Client: Which surface of the target does the binder cover?

Consultant: A long, largely hydrophobic stretch of helices and loops on a sigma-70 family RNA polymerase sigma factor from Neorhodopirellula lusitana. The binder is a 66-residue minibinder with two helices. All structures and binding outcomes here are computed, not measured.

Client: The target is: MNPVSEEKSQDEFVRLLASVTTQLMSYIRILAFNNREDTDEVFQRTCLVLWQKFDQYDADGNFGGWACRTAYFEVLKLRDARRKVQLLGDSAMEALAIAAIPLSEQWSQRRRALVECVEKLDDDHADLIKRRYFDGADVQTIAEASSRSIHSIYRELTRIYGILMRCVETQSWENTV

The starting binder, our first working design, is: DEFEKLLNFFREEDEKQVDKAFKQLLKSVGGNPSDVEQIKKVYKVAEEILDEHFEELEEFFKALAQ

The two are predicted to dock like this:
């Protein structure tokens, strides 16, 4: 039993779980063949097990990987409890469970990196992205409204793309732990 | 235009990862026709999840433009 207070342990658990919820949900949907009832049940059972065993979790470990491994066993329990109809043989199910971990992890990491990088754009760049891609203004309209040349607008859009690409690649390296 | 290229680039990269993972998975399940059919169904699920992730990203960026 570590000396951390029960309240601090609960706060740490909530933060860790929140950080991997997208990864965990995507993983379970794959293993449950996107069945909504099964996905929700496995997710709820997995969260309970993770909380019950949180004092055994190694802080140096991969919480997302541990959560997905826990979910895999809850999927197996659900399949055993419900029926004689098999979706996959045991060996194929294990292979799927292994393959799904890096997929769900990559999707979660890319989403987080893109969101963070867009939030780092300065206000002028963010406004240009809004006008061009969400308001649907063509470049000529934007140029006239801002008293800028069409070439200046295209150059700035290309610069923003380069900024976002470099930012995402840098964050992907920083988030691989 | 340039922003759409960014999203398409990353969607294509994630699609390649899905394809690679499922190609390897099909090799590992051997010749059992039932397992092959189920893995093909899971592949479609993975594609649906990928599409949903990029739809959510598009909506997120739209909300940031407010």
């Amino acid at each position: 039993m570590n000396p951390v207070s029960e309240e601090k342990s609960q706060d740490e658990f909530v933060r860790l779980l929140a950080s991997v919820t997208t990864q965990l949900m995507s993983y379970i949907r794959i293993l449950a063949f996107n069945n909504r009832e099964d996905t929700d049940e496995v997710f709820q059972r997995t969260c309970l097990v993770l909380w019950q065993k949180f004092d055994q979790y190694d802080a140096d470990g991969n919480f997302g990987g541990w959560a997905c491994r826990t979910a895999y066993f809850e999927v197996l329990k659900l399949r055993d409890a419900r029926r004689k109809v098999q979706l996959l043989g045991d060996s194929a199910m294990e292979a799927l469970a292994i393959a799904a971990i890096p997929l769900s992890e990559q999707w979660s990491q890319r989403r987080r990196a893109l969101v963070e990088c867009v939030e780092k754009l300065d206000d002028d760049h963010a406004d240009l992205i809004k006008r061009r891609y969400f308001d649907g203004a063509d470049v000529q309209t934007i140029a006239e409204a801002s008293s800028r040349s069409i070439h200046s607008i295209y150059r700035e859009l290309t610069r923003i793309y380069g900024i976002l690409m470099r930012c995402v690649e840098t964050q992907s390296w920083e988030n691989t732990v | 235009d340039e922003f759409e290229k960014l999203l398409n680039f990353f969607r294509e990269e994630d699609e390649k990862q899905v394809d690679k993972a499922f190609k390897q998975l099909l090799k590992s399940v051997g010749g059992n026709p039932s397992d092959v059919e189920q893995i093909k169904k899971v592949y479609k699920v993975a594609e649906e999840i990928l599409d949903e992730h990029f739809e959510e990203l598009e909506e997120f960026f739209k909300a940031l433009a407010q």

The first variant has Q38R, I39K and L50M. Binder Q38 lies against target F33, L87 and L88, I39 against L88, and L50 against W107. How does it fare?

Consultant: Predicted affinity is far lower, with no reliable pose. Positive charges may suit that greasy loop patch poorly, though L50M could also contribute.

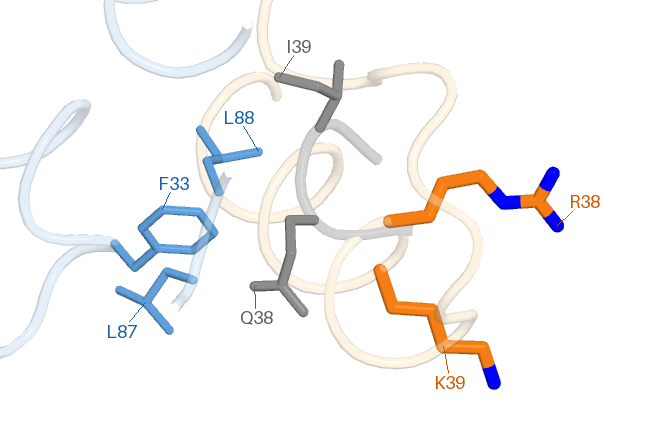
Q38R and I39K overlaid on the earlier pose by target F33, L87 and L88, with old side chains gray, new ones orange and target residues blue. Each close-up shows one of several predicted models, with close polar atoms joined by dashes; the text follows the consensus of the predictions, so the two can differ.

Client: What about L25Q, E48R and L57M? Binder L25 touches target A95 and L96, E48 hydrogen-bonds to N34, and L57 meets R111 and L114.

Consultant: This scores far below the working design and cannot be placed confidently. A polar glutamine on a hydrophobic patch is one possible cause.

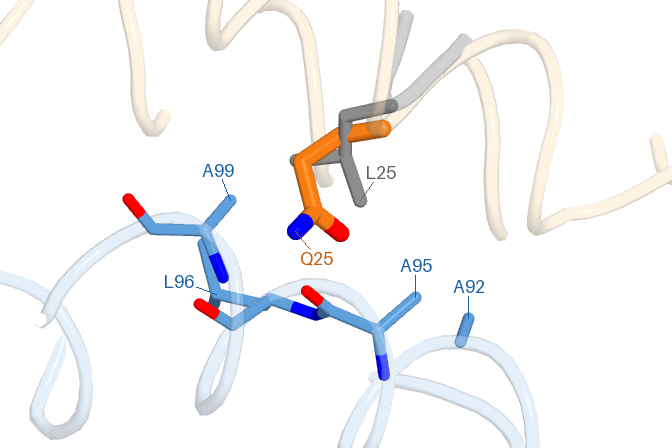
L25Q overlaid on the earlier pose near target A95 and L96.

Client: And F10L with I39Y? Binder F10 nestles among target R110, L114, M165 and V168, while I39 touches L88.

Consultant: It is predicted to bind much worse, without a dependable pose. Leucine may underfill the ring's site, or tyrosine may crowd the target loop.

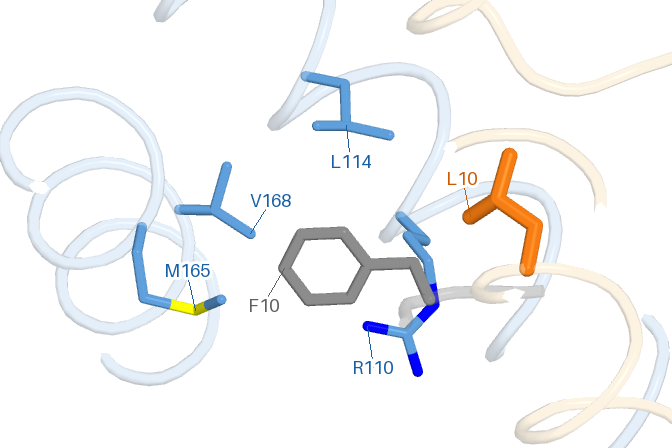
F10L overlaid on the earlier pose among target R110, L114, M165 and V168.

Client: Suppose F10M replaces that ring, and D14N replaces the aspartate that touches target W107 and forms a salt bridge with R110.

Consultant: The pair is predicted to be very harmful. The pose shifts, M10 keeps only target R110 and V168, and N14 just grazes W107. Losing both ring and charge probably loosens the first helix.

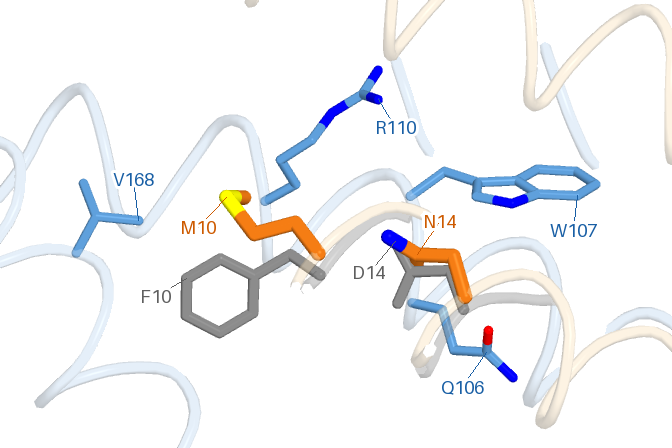
F10M and D14N near target W107, R110 and V168, with the old binder overlaid on the new pose.

Client: Next come F3I and I49T. Binder F3 sits among target I129, Y133, F134 and L164, and I49 lies on R29 and W107.

Consultant: Predicted affinity is much lower, and the placement is uncertain. Both swaps shrink hydrophobic side chains, which may leave gaps.

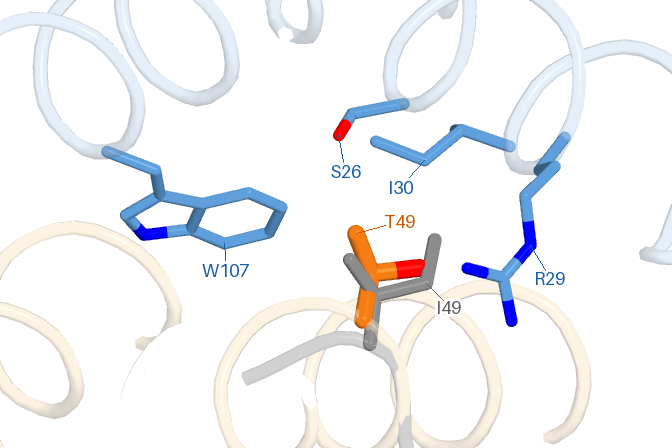
I49T overlaid on the earlier pose near target R29 and W107.

Client: How about E52D and F54Y? Binder E52 has a salt bridge with target R29, and F54 only brushes R110.

Consultant: This variant scores above the start and becomes the working design. D52 keeps the bridge, and Y54 lightly touches target R110 and L114. Binder I49 gains target I30, and F61 gains V115. The second helix may seat more snugly, but neither swap can be credited alone.

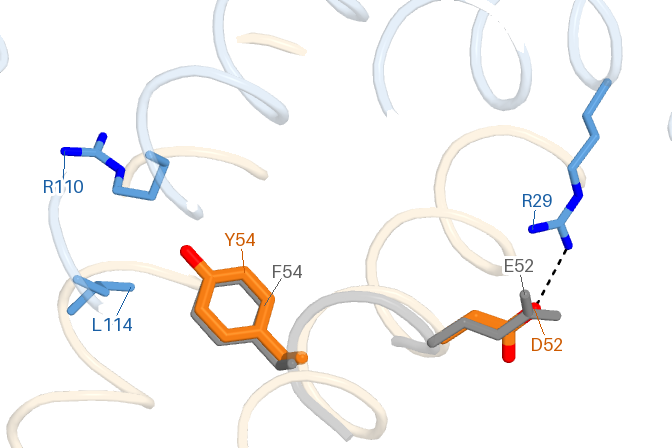
E52D and F54Y with target R29, R110 and L114.

Client: Then D1M, K5F and V29L? Binder D1 rests on target Y133, K5 skims Y161, and V29 touches A92.

Consultant: Together they are predicted to be harmless but no help, so the working design stays. F5 lies against target Y161, M1 leaves Y133, and L29 keeps A92. Gains and losses may cancel.

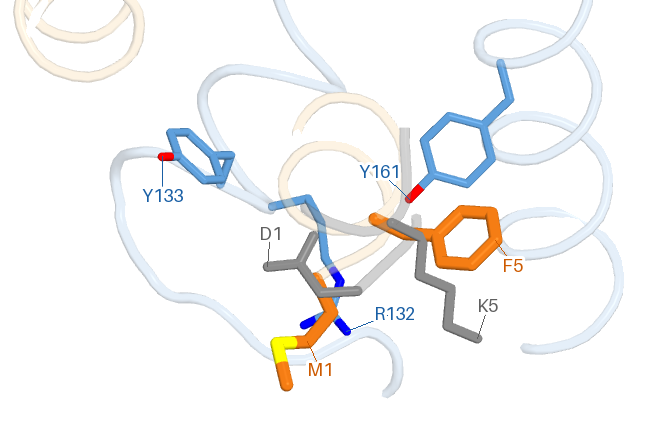
D1M and K5F near target Y133 and Y161.

Client: What if D1Q, at target Y133, accompanies F10L, at the site around M165?

Consultant: That is predicted to bind worse. Q1 finds no lasting contact, and L10 keeps target R110 and V168 but loses L114 and M165. Since D1M was tolerated in its variant, the missing ring is the likelier cause.

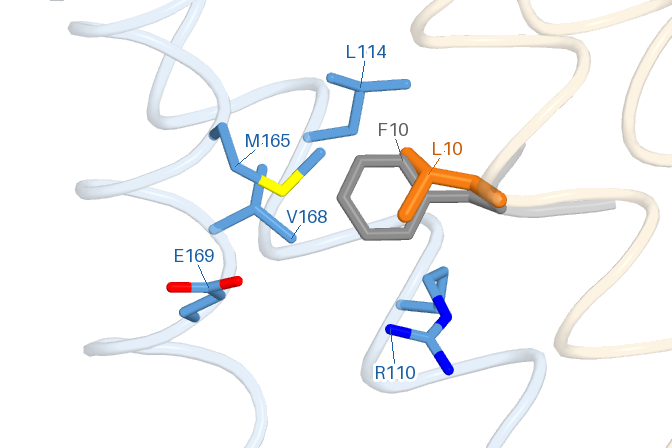
F10L among target R110, L114, M165 and V168.

Client: Consider L25W and D35H. Binder L25 covers target A95 and L96, while D35 touches L88 and A92 and hydrogen-bonds to the G89 backbone.

Consultant: They score far below the working design. W25 adds target L88 and a hydrogen bond to the A92 backbone, but H35 loses the G89 bond, and binder Q38 and I39 slip off target F33 and L88, respectively. The bulkier side chains may disturb the fit along the loops.

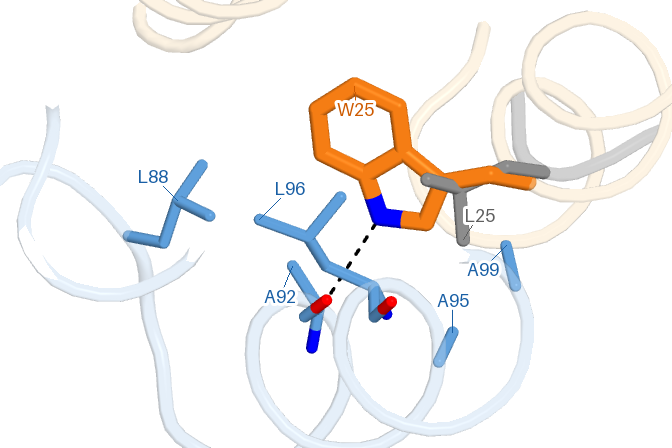
L25W near target L88, A92, A95 and L96.

Client: And D1M, D14Y and F61M? Binder D1 touches target Y133, D14 pairs with R110, and F61 sits among L114, V115, V118 and F134.

Consultant: Predicted affinity is far lower, and no convincing pose emerges. Removing the salt bridge, the well-surrounded ring or both could be responsible.

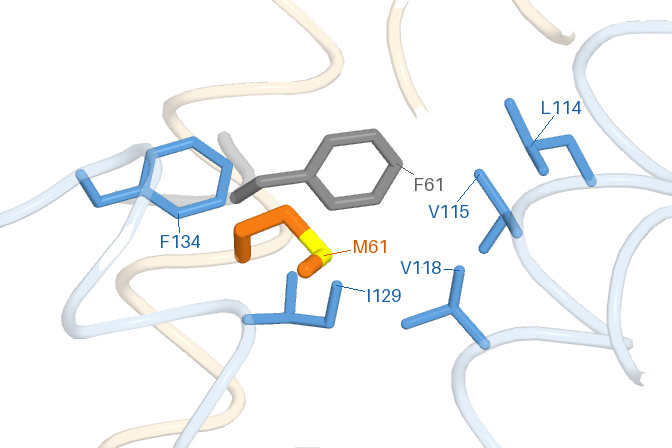
F61M near target L114, V115, V118 and F134.

Client: What of D14N with I39L, changing the partners of target R110 and L88?

Consultant: The combination is predicted to be very harmful. N14 still touches target W107 and hydrogen-bonds to R110, and L39 keeps L88, but binder F10 loses target M165 and F22 loses L103. A neutral amide may be a poor substitute for the charge, although I39L could share the blame.

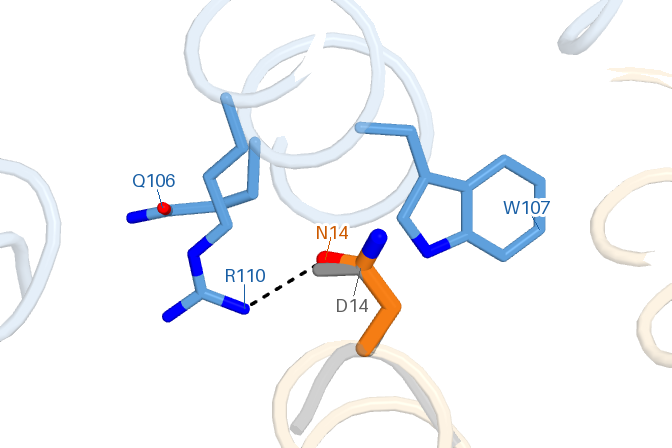
D14N beside target W107 and R110.

Client: Now F9Y, A46D and K62E. Binder F9 lies on target M165, A46 grazes W107, and K62 rests on F134.

Consultant: This is predicted to bind far worse, with no trustworthy pose. Each swap puts a hydroxyl or an acid beside a hydrophobic target residue, where shedding water may be costly.

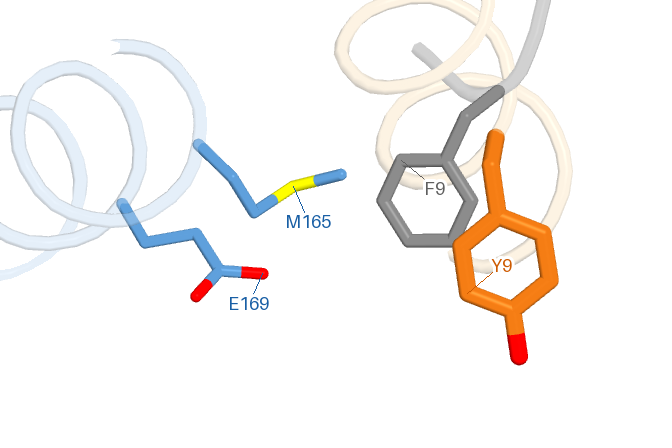
F9Y overlaid on the earlier pose near target M165 and E169.

Client: How do L6V, L64Y and A65F do? Binder L6 touches target Y161, L164 and M165, L64 just reaches E119, and A65 meets K130.

Consultant: Predicted affinity is higher, and all three enter the working design. V6 keeps the same partners, Y64 lies against target V118 and E119, and F65 spreads over V118, A126, I129, K130 and F134. The rings plausibly cover surface the smaller residues left open, though no swap is isolated.

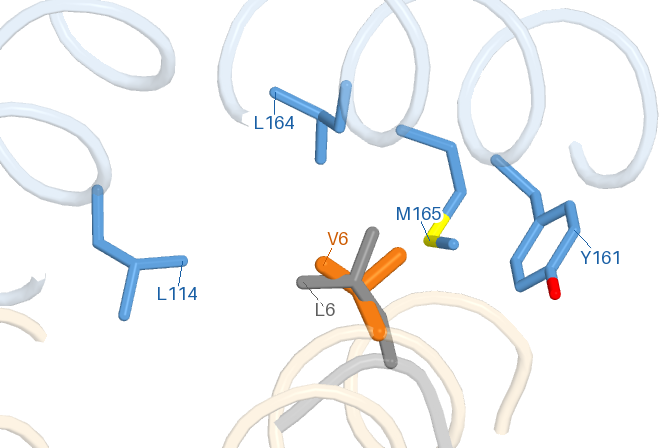
L6V against target Y161, L164 and M165.

Client: What about E2Y and L25W? Binder E2 lies along target L157 and Y161, and L25 on A95 and L96.

Consultant: The variant scores far below the new working design, and its pose is unresolved. Both variants containing L25W fare badly, suggesting tryptophan is too large there, but each includes another swap.

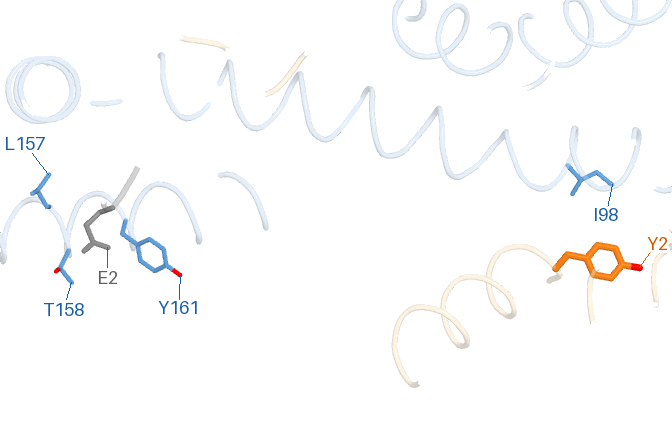
E2Y overlaid on the earlier pose near target L157 and Y161.

Client: And Q17N with V29A? Binder Q17 touches target L103 and Q106 and hydrogen-bonds to the P102 backbone, while V29 touches A92.

Consultant: Predicted affinity is about unchanged, so neither is kept. N17 hydrogen-bonds to target Q106 instead, and A29 has no steady contact. The original contacts may matter little.

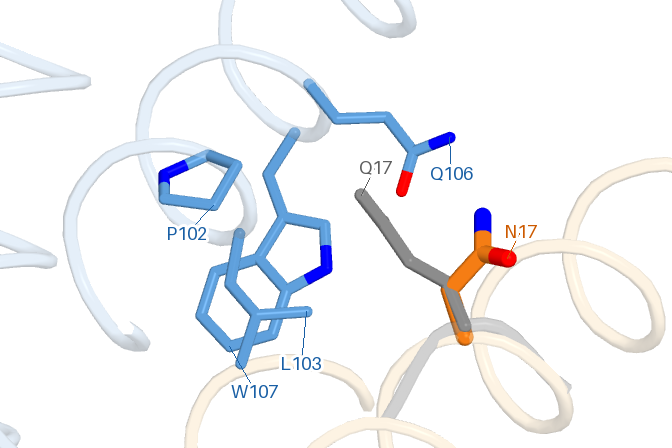
Q17N near target P102, L103 and Q106.

Client: What happens with E2D and E13D? Binder E2 touches target L157 and Y161, and E13 barely reaches R110.

Consultant: It scores level with the working design, which stays. D2 adds hydrogen bonds to target Y133 and T158, and D13 forms a salt bridge with R110. The contacts don't explain why this brings no gain.

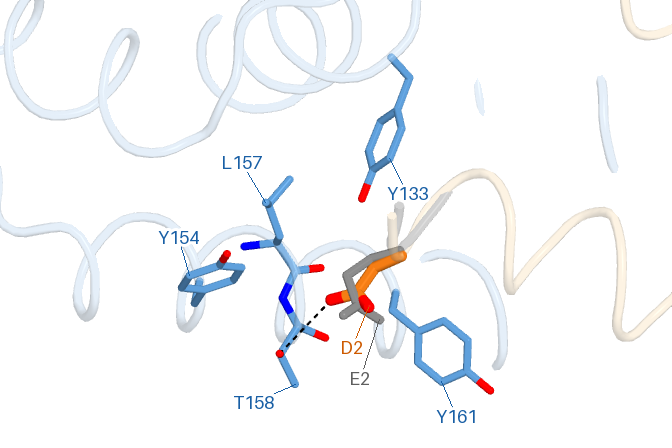
E2D near target Y133, L157, T158 and Y161.

Client: Which design is best overall?

Consultant: The one carrying L6V, E52D, F54Y, L64Y and A65F. It is predicted to bind far better than the start, with a confidently modelled interface.

Its sequence is: DEFEKVLNFFREEDEKQVDKAFKQLLKSVGGNPSDVEQIKKVYKVAEEILDDHYEELEEFFKAYFQ

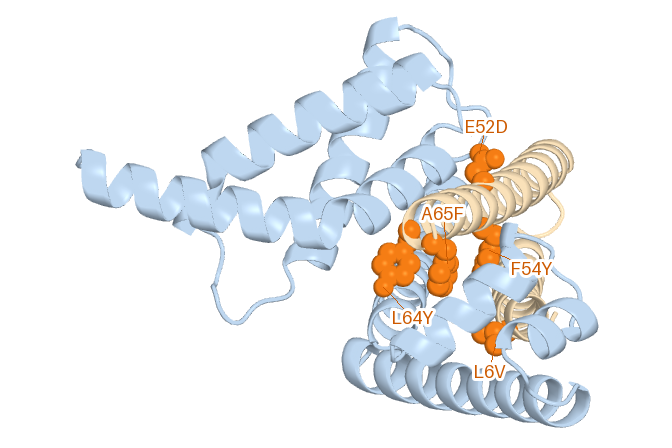
The final complex, with the target pale blue, the binder pale orange and side chains changed from the start as orange spheres.

Client: So what does this target want from a binder?

Consultant: The predictions favor aromatic rings at binder positions 3, 61, 64 and 65, covering the target patch around V118, I129 and F134, and phenylalanine at 10, against M165 and V168. They favor moderately sized hydrophobic residues at 6, 25, 39 and 49, acids at 14 and 52 for target R110 and R29, and aspartate at 35 by the G89 backbone. Binder positions 17 and 29 look tolerant.

They argue against shrinking F10, neutralizing D14, putting tryptophan at 25, and placing new charges against hydrophobic target residues such as L88 and W107. Because the swaps come in groups, each of these preferences is an inference.